Mutating a minibinder against a FeoA-like domain from Helicobacter, one step at a time

The target is the ferrous iron transporter FeoA-like domain-containing protein from Helicobacter, possibly only one domain of it. The binder is a 74-residue minibinder.

Target sequence: MKLDTCEYNRSYKVTAINLEDIVAKERLASLGIVIGALITSLQTSAKKATISVQVHQTIIALRSEEARQIEVEPM

Starting design of the binder: NELEDKEELLDAADVIEDILKKWRKKNKDEPLTVAIDLAGLKDDSGDISALAEEVKKKLEKVAGKGAEVKIILN

Here is the predicted structure of the unmutated complex.
């Protein structure tokens, strides 16, 4: 399933990162978003352009268009 | 367009501020990193970068001691 469709306050594991741009993948990795990472979906912004997630001790607002390219599975 | 990009930044910042206030009530002194990742956004005028600096300062006040706040625009 896609990260932008997750239930809030539930833990998921990243199974794929389908971004074509290697720079974008490396940026996500620097924030802790890698295959095998545990992510909790927190909230969608009012205009739904971003979603907020937690990875370890990092809280991240991501663009929804990038979140759609991140596949996860429930824990 | 630049107006939509500014609104996207402010909208994300509002959500992050609310999350930070709740998180700090539970985790008063723990290290925290906060990132607003809007990479891929084009900022030809520099106005969005100036707004991002203002947002960063506001969020740093909310996040408190031991927190790092990043806003990514590239």

Everything said here about structure and binding was computed; none of it was measured in a laboratory.

Each step was tried on the working design, meaning the best design so far, which at first was the starting design. The first step was A35P. The binder's A35 sits in its first strand, where it made backbone-to-backbone hydrogen bonds with the target's I59 and A61 and rested against I60. The predicted outcome of A35P for engagement of the target was a loss, so A35 stayed. P35 touched L31, T58 and I60 but kept only the backbone bond with A61, and the neighboring D37 lost its contact with L31. Proline lacks the backbone N-H that other residues have, which probably explains the missing bond.

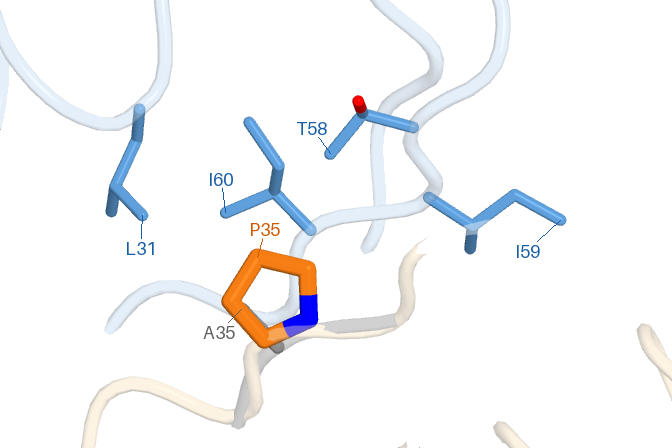
Close-up of A35P, with the old side chain in gray, the new one in orange and the target's L31, T58, I59 and I60 in blue. Each close-up shows one of several predicted models, with close polar atoms joined by dashes; the text goes by what most predictions agree on, which may be fewer bonds.

The next step combined three mutations: A12F, A35L and I36D. In the working design, A12, on the first helix, lay against the target's T50. A35 had its two backbone bonds and its contact with I60, and I36, next to it on the strand, touched A61. The complex between the target and this triple variant was predicted to bind far less tightly than the working design, and none of the three was kept. The model did not place the new residues reliably enough for their contacts to be read. A charged aspartate replacing greasy I36 is a plausible problem, but the three changes can't be separated.

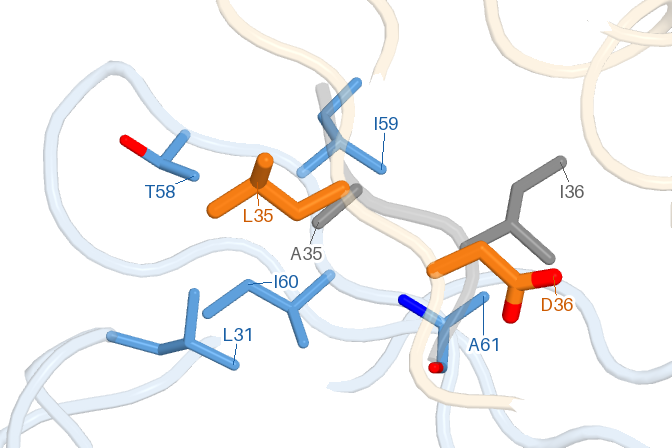
Close-up of A35L and I36D, with the target's L31, T58, I59, I60 and A61.

Position 35 came up again with A35M, which swaps the small alanine for a long, flexible, greasy side chain. The starting contacts were the same as before: backbone bonds with I59 and A61, and packing on I60. Compared with the working design, A35M was predicted to reduce affinity for the target, and it was dropped. M35 kept both backbone bonds and added a contact with L31. Around it, though, D11 lost its contact with K47, D37 lost L31 and A39 lost R27. The likely reason is that methionine's bulk disturbed its neighbors more than its own contact helped.

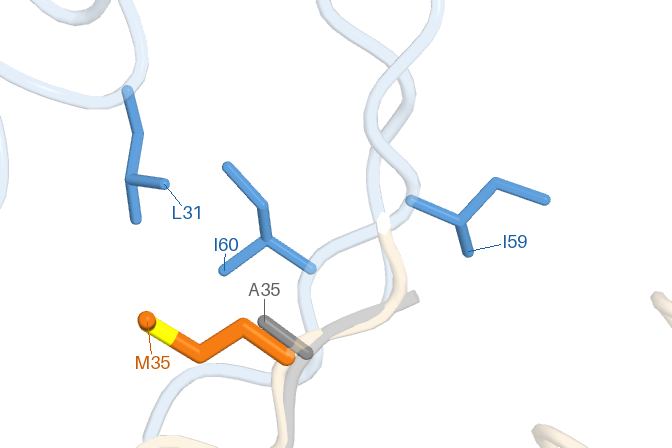
Close-up of A35M, with the target's L31, I59 and I60.

The next step was I36W. In the working design, the binder's I36 packed its greasy side chain against the target's A61. Binding to the target under I36W was predicted to be preserved, with no clear difference either way, so the working design kept I36. W36 itself only grazed A61. Elsewhere, D18 gained a hydrogen bond to Q43, D37 reached L62 and L41 packed against R63, while D11 lost A46 and T33 lost both its backbone bond with Q57 and its contact with T58. These gains and losses may roughly cancel.

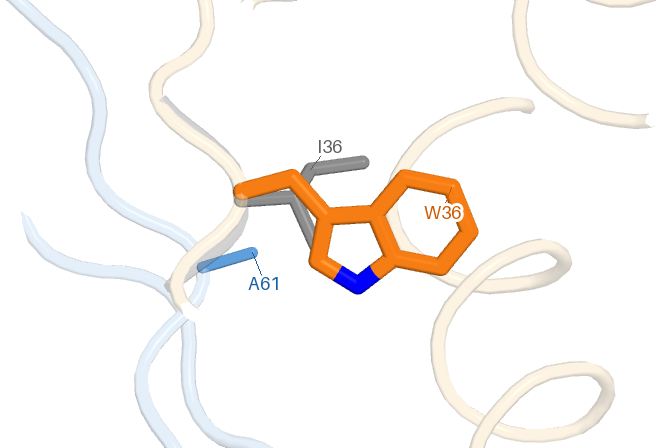
Close-up of I36W, with the target's A61.

Then came another triple: I19H, W23H and P31Y. On the binder's first helix, I19 packed against the target's L42, Q43 and I59, and W23 lay on I59. In the loop that follows, P31 made a hydrogen bond to Q57 through its own backbone. The predicted outcome of the three mutations for engagement of the target was a loss, and all were discarded. H19 still touched L42 and I59 but not Q43, H23 had only a slight contact with Q54, and Y31 just met Q57 without the backbone bond. D11 also lost its contacts with A46. Histidine is smaller than tryptophan and more polar than isoleucine, so weaker greasy packing is a fair guess, though no single mutation can be blamed.

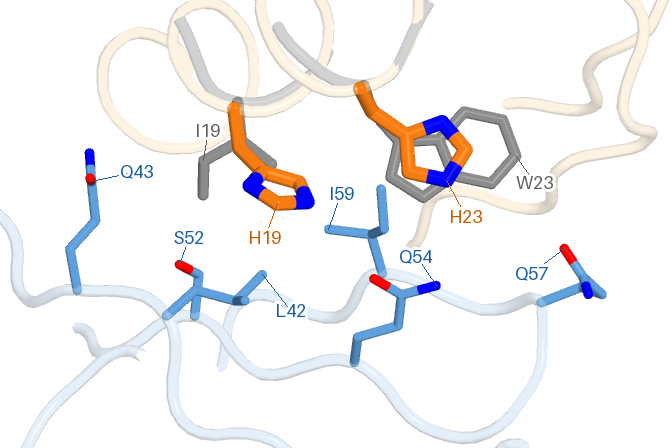
Close-up of I19H and W23H, with the target's L42, Q43, S52, Q54, Q57 and I59.

The following step joined A35P, D37L and G40W. A35 had the contacts already described. D37, near the end of the strand, formed a salt bridge with the target's R27, packed on R27 and L31, and shared a backbone bond with A61, although it also sat near the like-charged E66. G40, in the next loop, hardly met R63. The complex between the target and this variant was predicted to bind far less tightly than the working design, which therefore stayed unchanged. P35 kept only T58, and L37 still packed on R27 and L31 but had neither the salt bridge nor the backbone bond. W40 gained packing on R63 and E66. Leucine has no charge to pair with R27, which probably hurt, but the three effects are mixed.

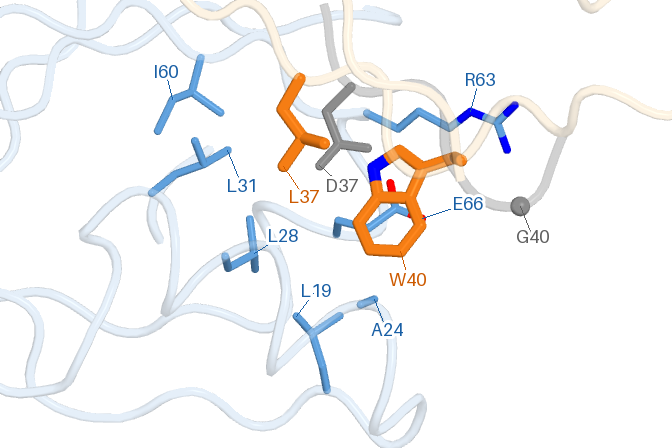
Close-up of D37L and G40W, with the target's L19, A24, L28, L31, I60, R63 and E66.

E30S was next. E30 lies in the binder's loop between the helix and the strand, and it made only slight contact with the target's Q57. Compared with the working design, E30S was predicted to preserve affinity for the target, and the glutamate was retained. S30 had no lasting contact with the target, while W23 picked up packing on Q54. Since E30 had contributed so little, losing it probably cost little.

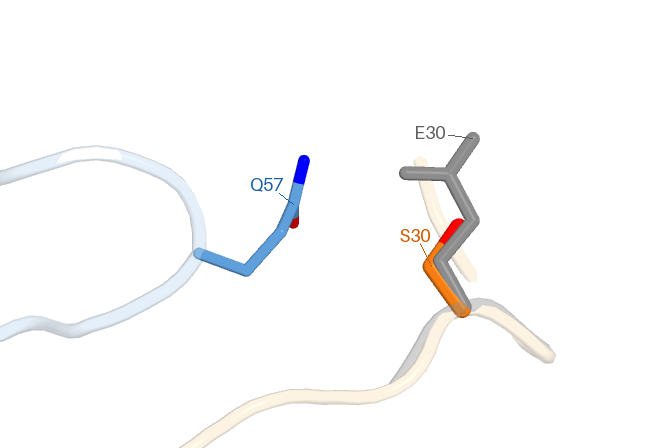
Close-up of E30S, with the target's Q57.

The next step put A35V, D37Y and A39E together. A35 had its backbone bonds and I60, D37 its salt bridge with R27 and backbone bond with A61, and A39, in the loop after the strand, packed on R27. Binding to the target under these three mutations was predicted to be impaired, and none was carried forward. V35 kept both backbone bonds and touched L31 and I60. Y37 packed on R27, L28, L62 and E66 and kept its bond with A61. E39 formed a salt bridge with R27, but it also sat close to the target's negatively charged D21 and E66. That repulsion is one likely cost, though the trio doesn't show which mutation mattered most.

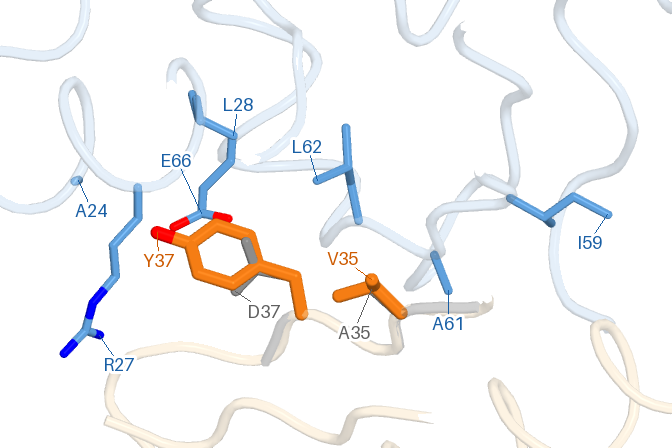
Close-up of D37Y and A35V, with the target's A24, R27, L28, I59, A61, L62 and E66.

L41F followed. L41 sits in the same loop region and had only a glancing contact with the target's R63. The predicted outcome of L41F for engagement of the target was a loss, so leucine stayed. F41 actually packed more fully against R63, so the contacts do not explain the result.

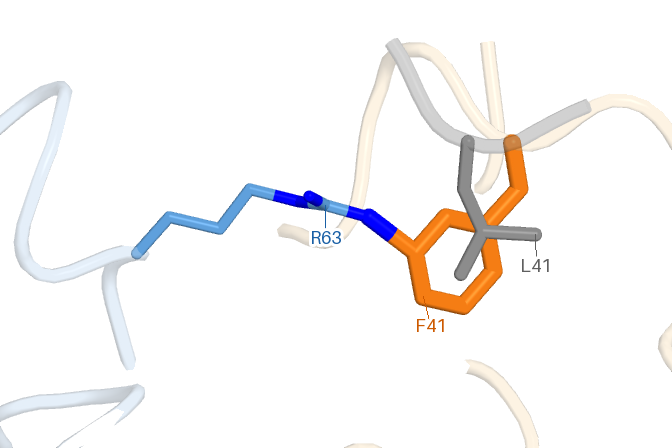
Close-up of L41F, with the target's R63.

I16M moved back to the first helix, where the binder's I16 packed against the target's A61. The complex between the target and the I16M variant was predicted to bind more tightly than the working design, and I16M was carried forward. M16 touched I59 and I60 as well as A61. Methionine's longer, flexible, greasy side chain probably lets it cover more of this greasy patch.

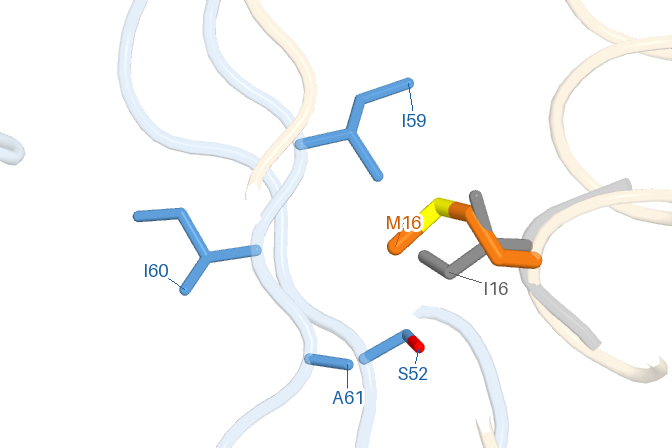
Close-up of I16M, with the target's S52, I59, I60 and A61.

With M16 in place, the next step was E7G, near the start of the helix. There, the binder's negatively charged E7 made a salt bridge with the target's positively charged K47. Compared with the working design, E7G was predicted to reduce affinity for the target, and E7 remained. G7 had no lasting contact with the target. Glycine has no side chain to pair with K47, and the lost salt bridge is the likely reason.

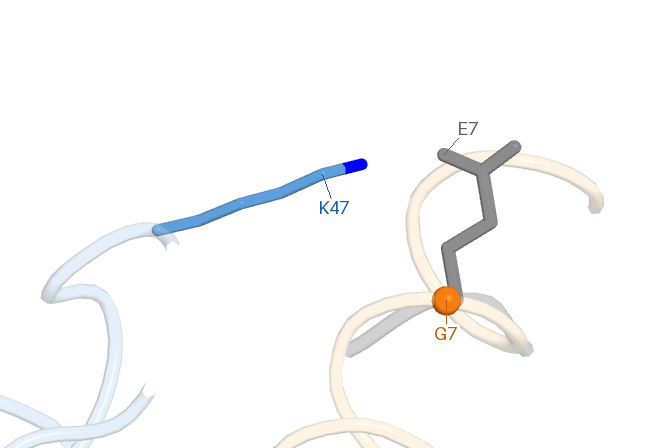
Close-up of E7G, with the target's K47.

A35V was then tried on its own. A35 still made its backbone bonds with I59 and A61 and packed on I60. Binding to the target under A35V was predicted to be improved, and the mutation joined I16M in the working design. V35 kept both backbone bonds and I60 and added L31, while M16 lost its contact with I60. Valine probably offers enough greasy surface to reach L31 without the bulk of methionine.

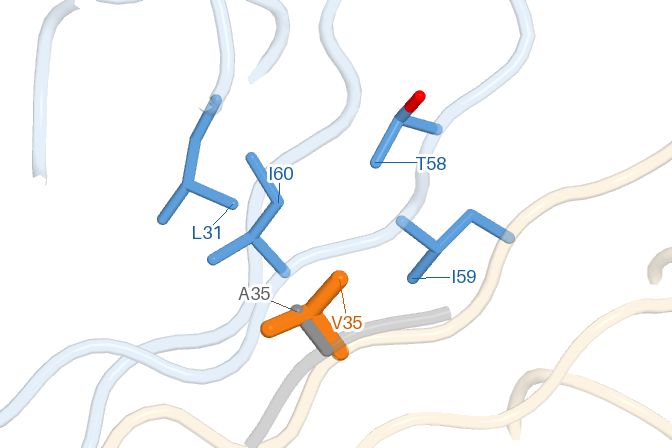
Close-up of A35V, with the target's L31, T58, I59 and I60.

D37T tested the aspartate alone. In the working design, D37 paired its charge with the target's R27, packed on R27 and L31, and shared a backbone bond with A61. The predicted outcome of D37T for engagement of the target was a large loss, and D37 was kept. T37 made a hydrogen bond to R27, held the backbone bond and touched L62, but A39 lost its packing on R27. Threonine is polar but uncharged, so it probably can't replace the attraction between D37 and R27.

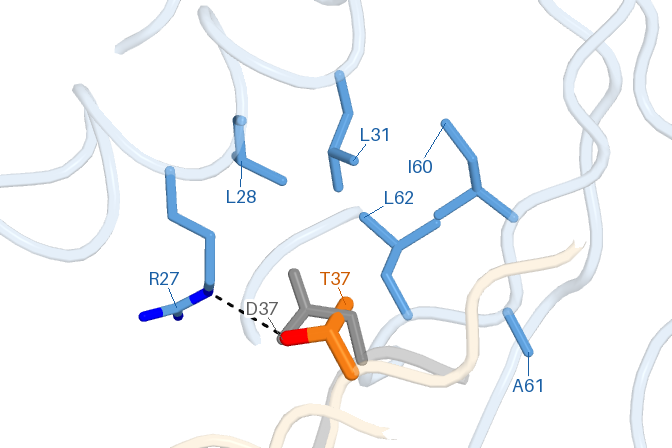
Close-up of D37T, with the target's R27, L28, L31, I60, A61 and L62.

A13G changed a helix residue that had no lasting contact with the target. The complex between the target and the A13G variant was predicted to bind less tightly than the working design, so A13 stayed. G13 made no contact either, though nearby D11 lost its packing on A46. Glycine makes helices more flexible, and a looser helix may be the cause.

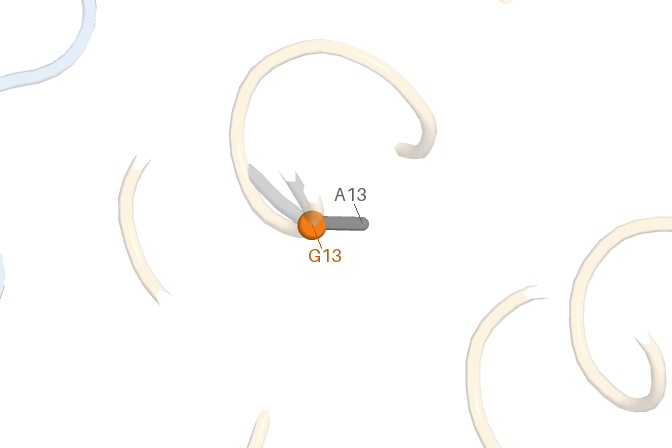
Close-up of A13G, where no target residue is close enough to be drawn.

The next triple was E8I, V15T and A39S. E8 packed on the target's A49 and made a salt bridge with R63, V15 packed on Q43 and S45, and A39 packed on R27 and made a hydrogen bond to R63 through its backbone. Compared with the working design, the three together were predicted to reduce affinity for the target, and all were set aside. I8 kept A49 but not the salt bridge. T15 kept both its contacts. S39 gained a hydrogen bond to R27 but lost the one to R63. The missing charge at position 8 is a likely contributor, though it was not tested alone.

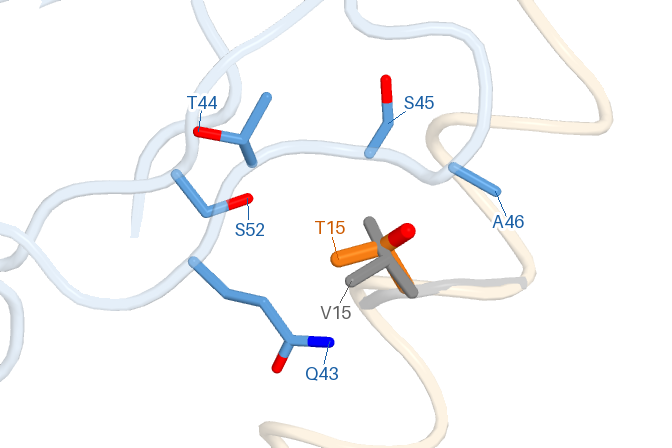
Close-up of V15T, with the target's Q43, T44, S45, A46 and S52.

The last step combined V15T, I19V and L41V. V15 packed on Q43 and S45, I19 on L42, Q43 and I59, and L41 only skimmed R63. Binding to the target under these mutations was predicted to be improved, and all three were carried forward. Each new residue kept the contacts of the old one. Elsewhere, W23 gained packing on Q54 and L38 gained a backbone hydrogen bond to R63. All three side chains stayed compact, which may have let their neighbors settle, but the credit can't be divided among them.

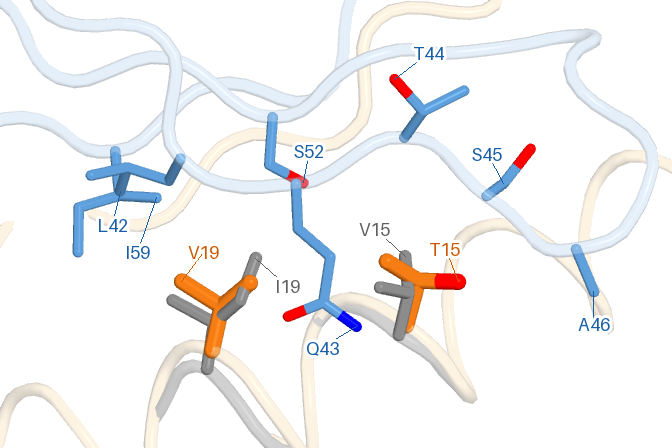
Close-up of I19V and V15T, with the target's L42, Q43, T44, S45, A46, S52 and I59.

The overall best was therefore the design from this last step, carrying V15T, I16M, I19V, A35V and L41V. It was predicted to bind far better than the starting design.

Final design: NELEDKEELLDAADTMEDVLKKWRKKNKDEPLTVVIDLAGVKDDSGDISALAEEVKKKLEKVAGKGAEVKIILN

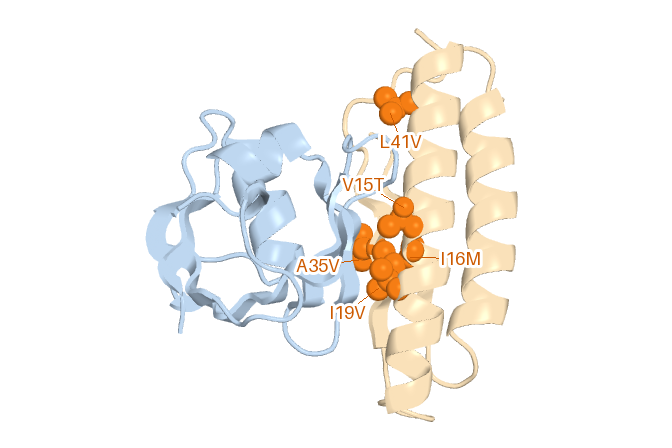
The whole final complex, with the target in pale blue, the binder in pale orange and the side chains that differ from the start as orange spheres.

What does this target want from a binder? At the start of the helix, the predictions favor negative charge facing the target's K47 and R63. Losing E7 alone was costly, and E8 was lost only in a weaker combination. D11, never mutated, contacts S45, A46 and K47 in the final model.

Further along the helix, the predictions favor greasy or compact side chains against Q43, I59 and A61: methionine at 16, and valine or isoleucine at 19. Threonine at 15 appeared in both a losing and a winning trio, so its own effect is open. W23 is best kept, since histidine there was tried only in a losing trio. A13 touches nothing, yet glycine was unfavorable there.

On the strand, position 35 wants valine: large enough to reach L31, with both backbone bonds intact. Proline and methionine each lost ground alone, and leucine appeared only in a poor trio. Position 36 accepted tryptophan as well as isoleucine, while aspartate there came only in that same trio. Position 37 is the most demanding. It wants aspartate opposite R27, because threonine alone caused a large predicted loss, and leucine and tyrosine featured only in losing combinations.

In the loops, position 30 is forgiving. Alanine is the safer choice at 39, though serine and glutamate were never tested alone. At 41, phenylalanine is best avoided, while valine was part of the winning trio.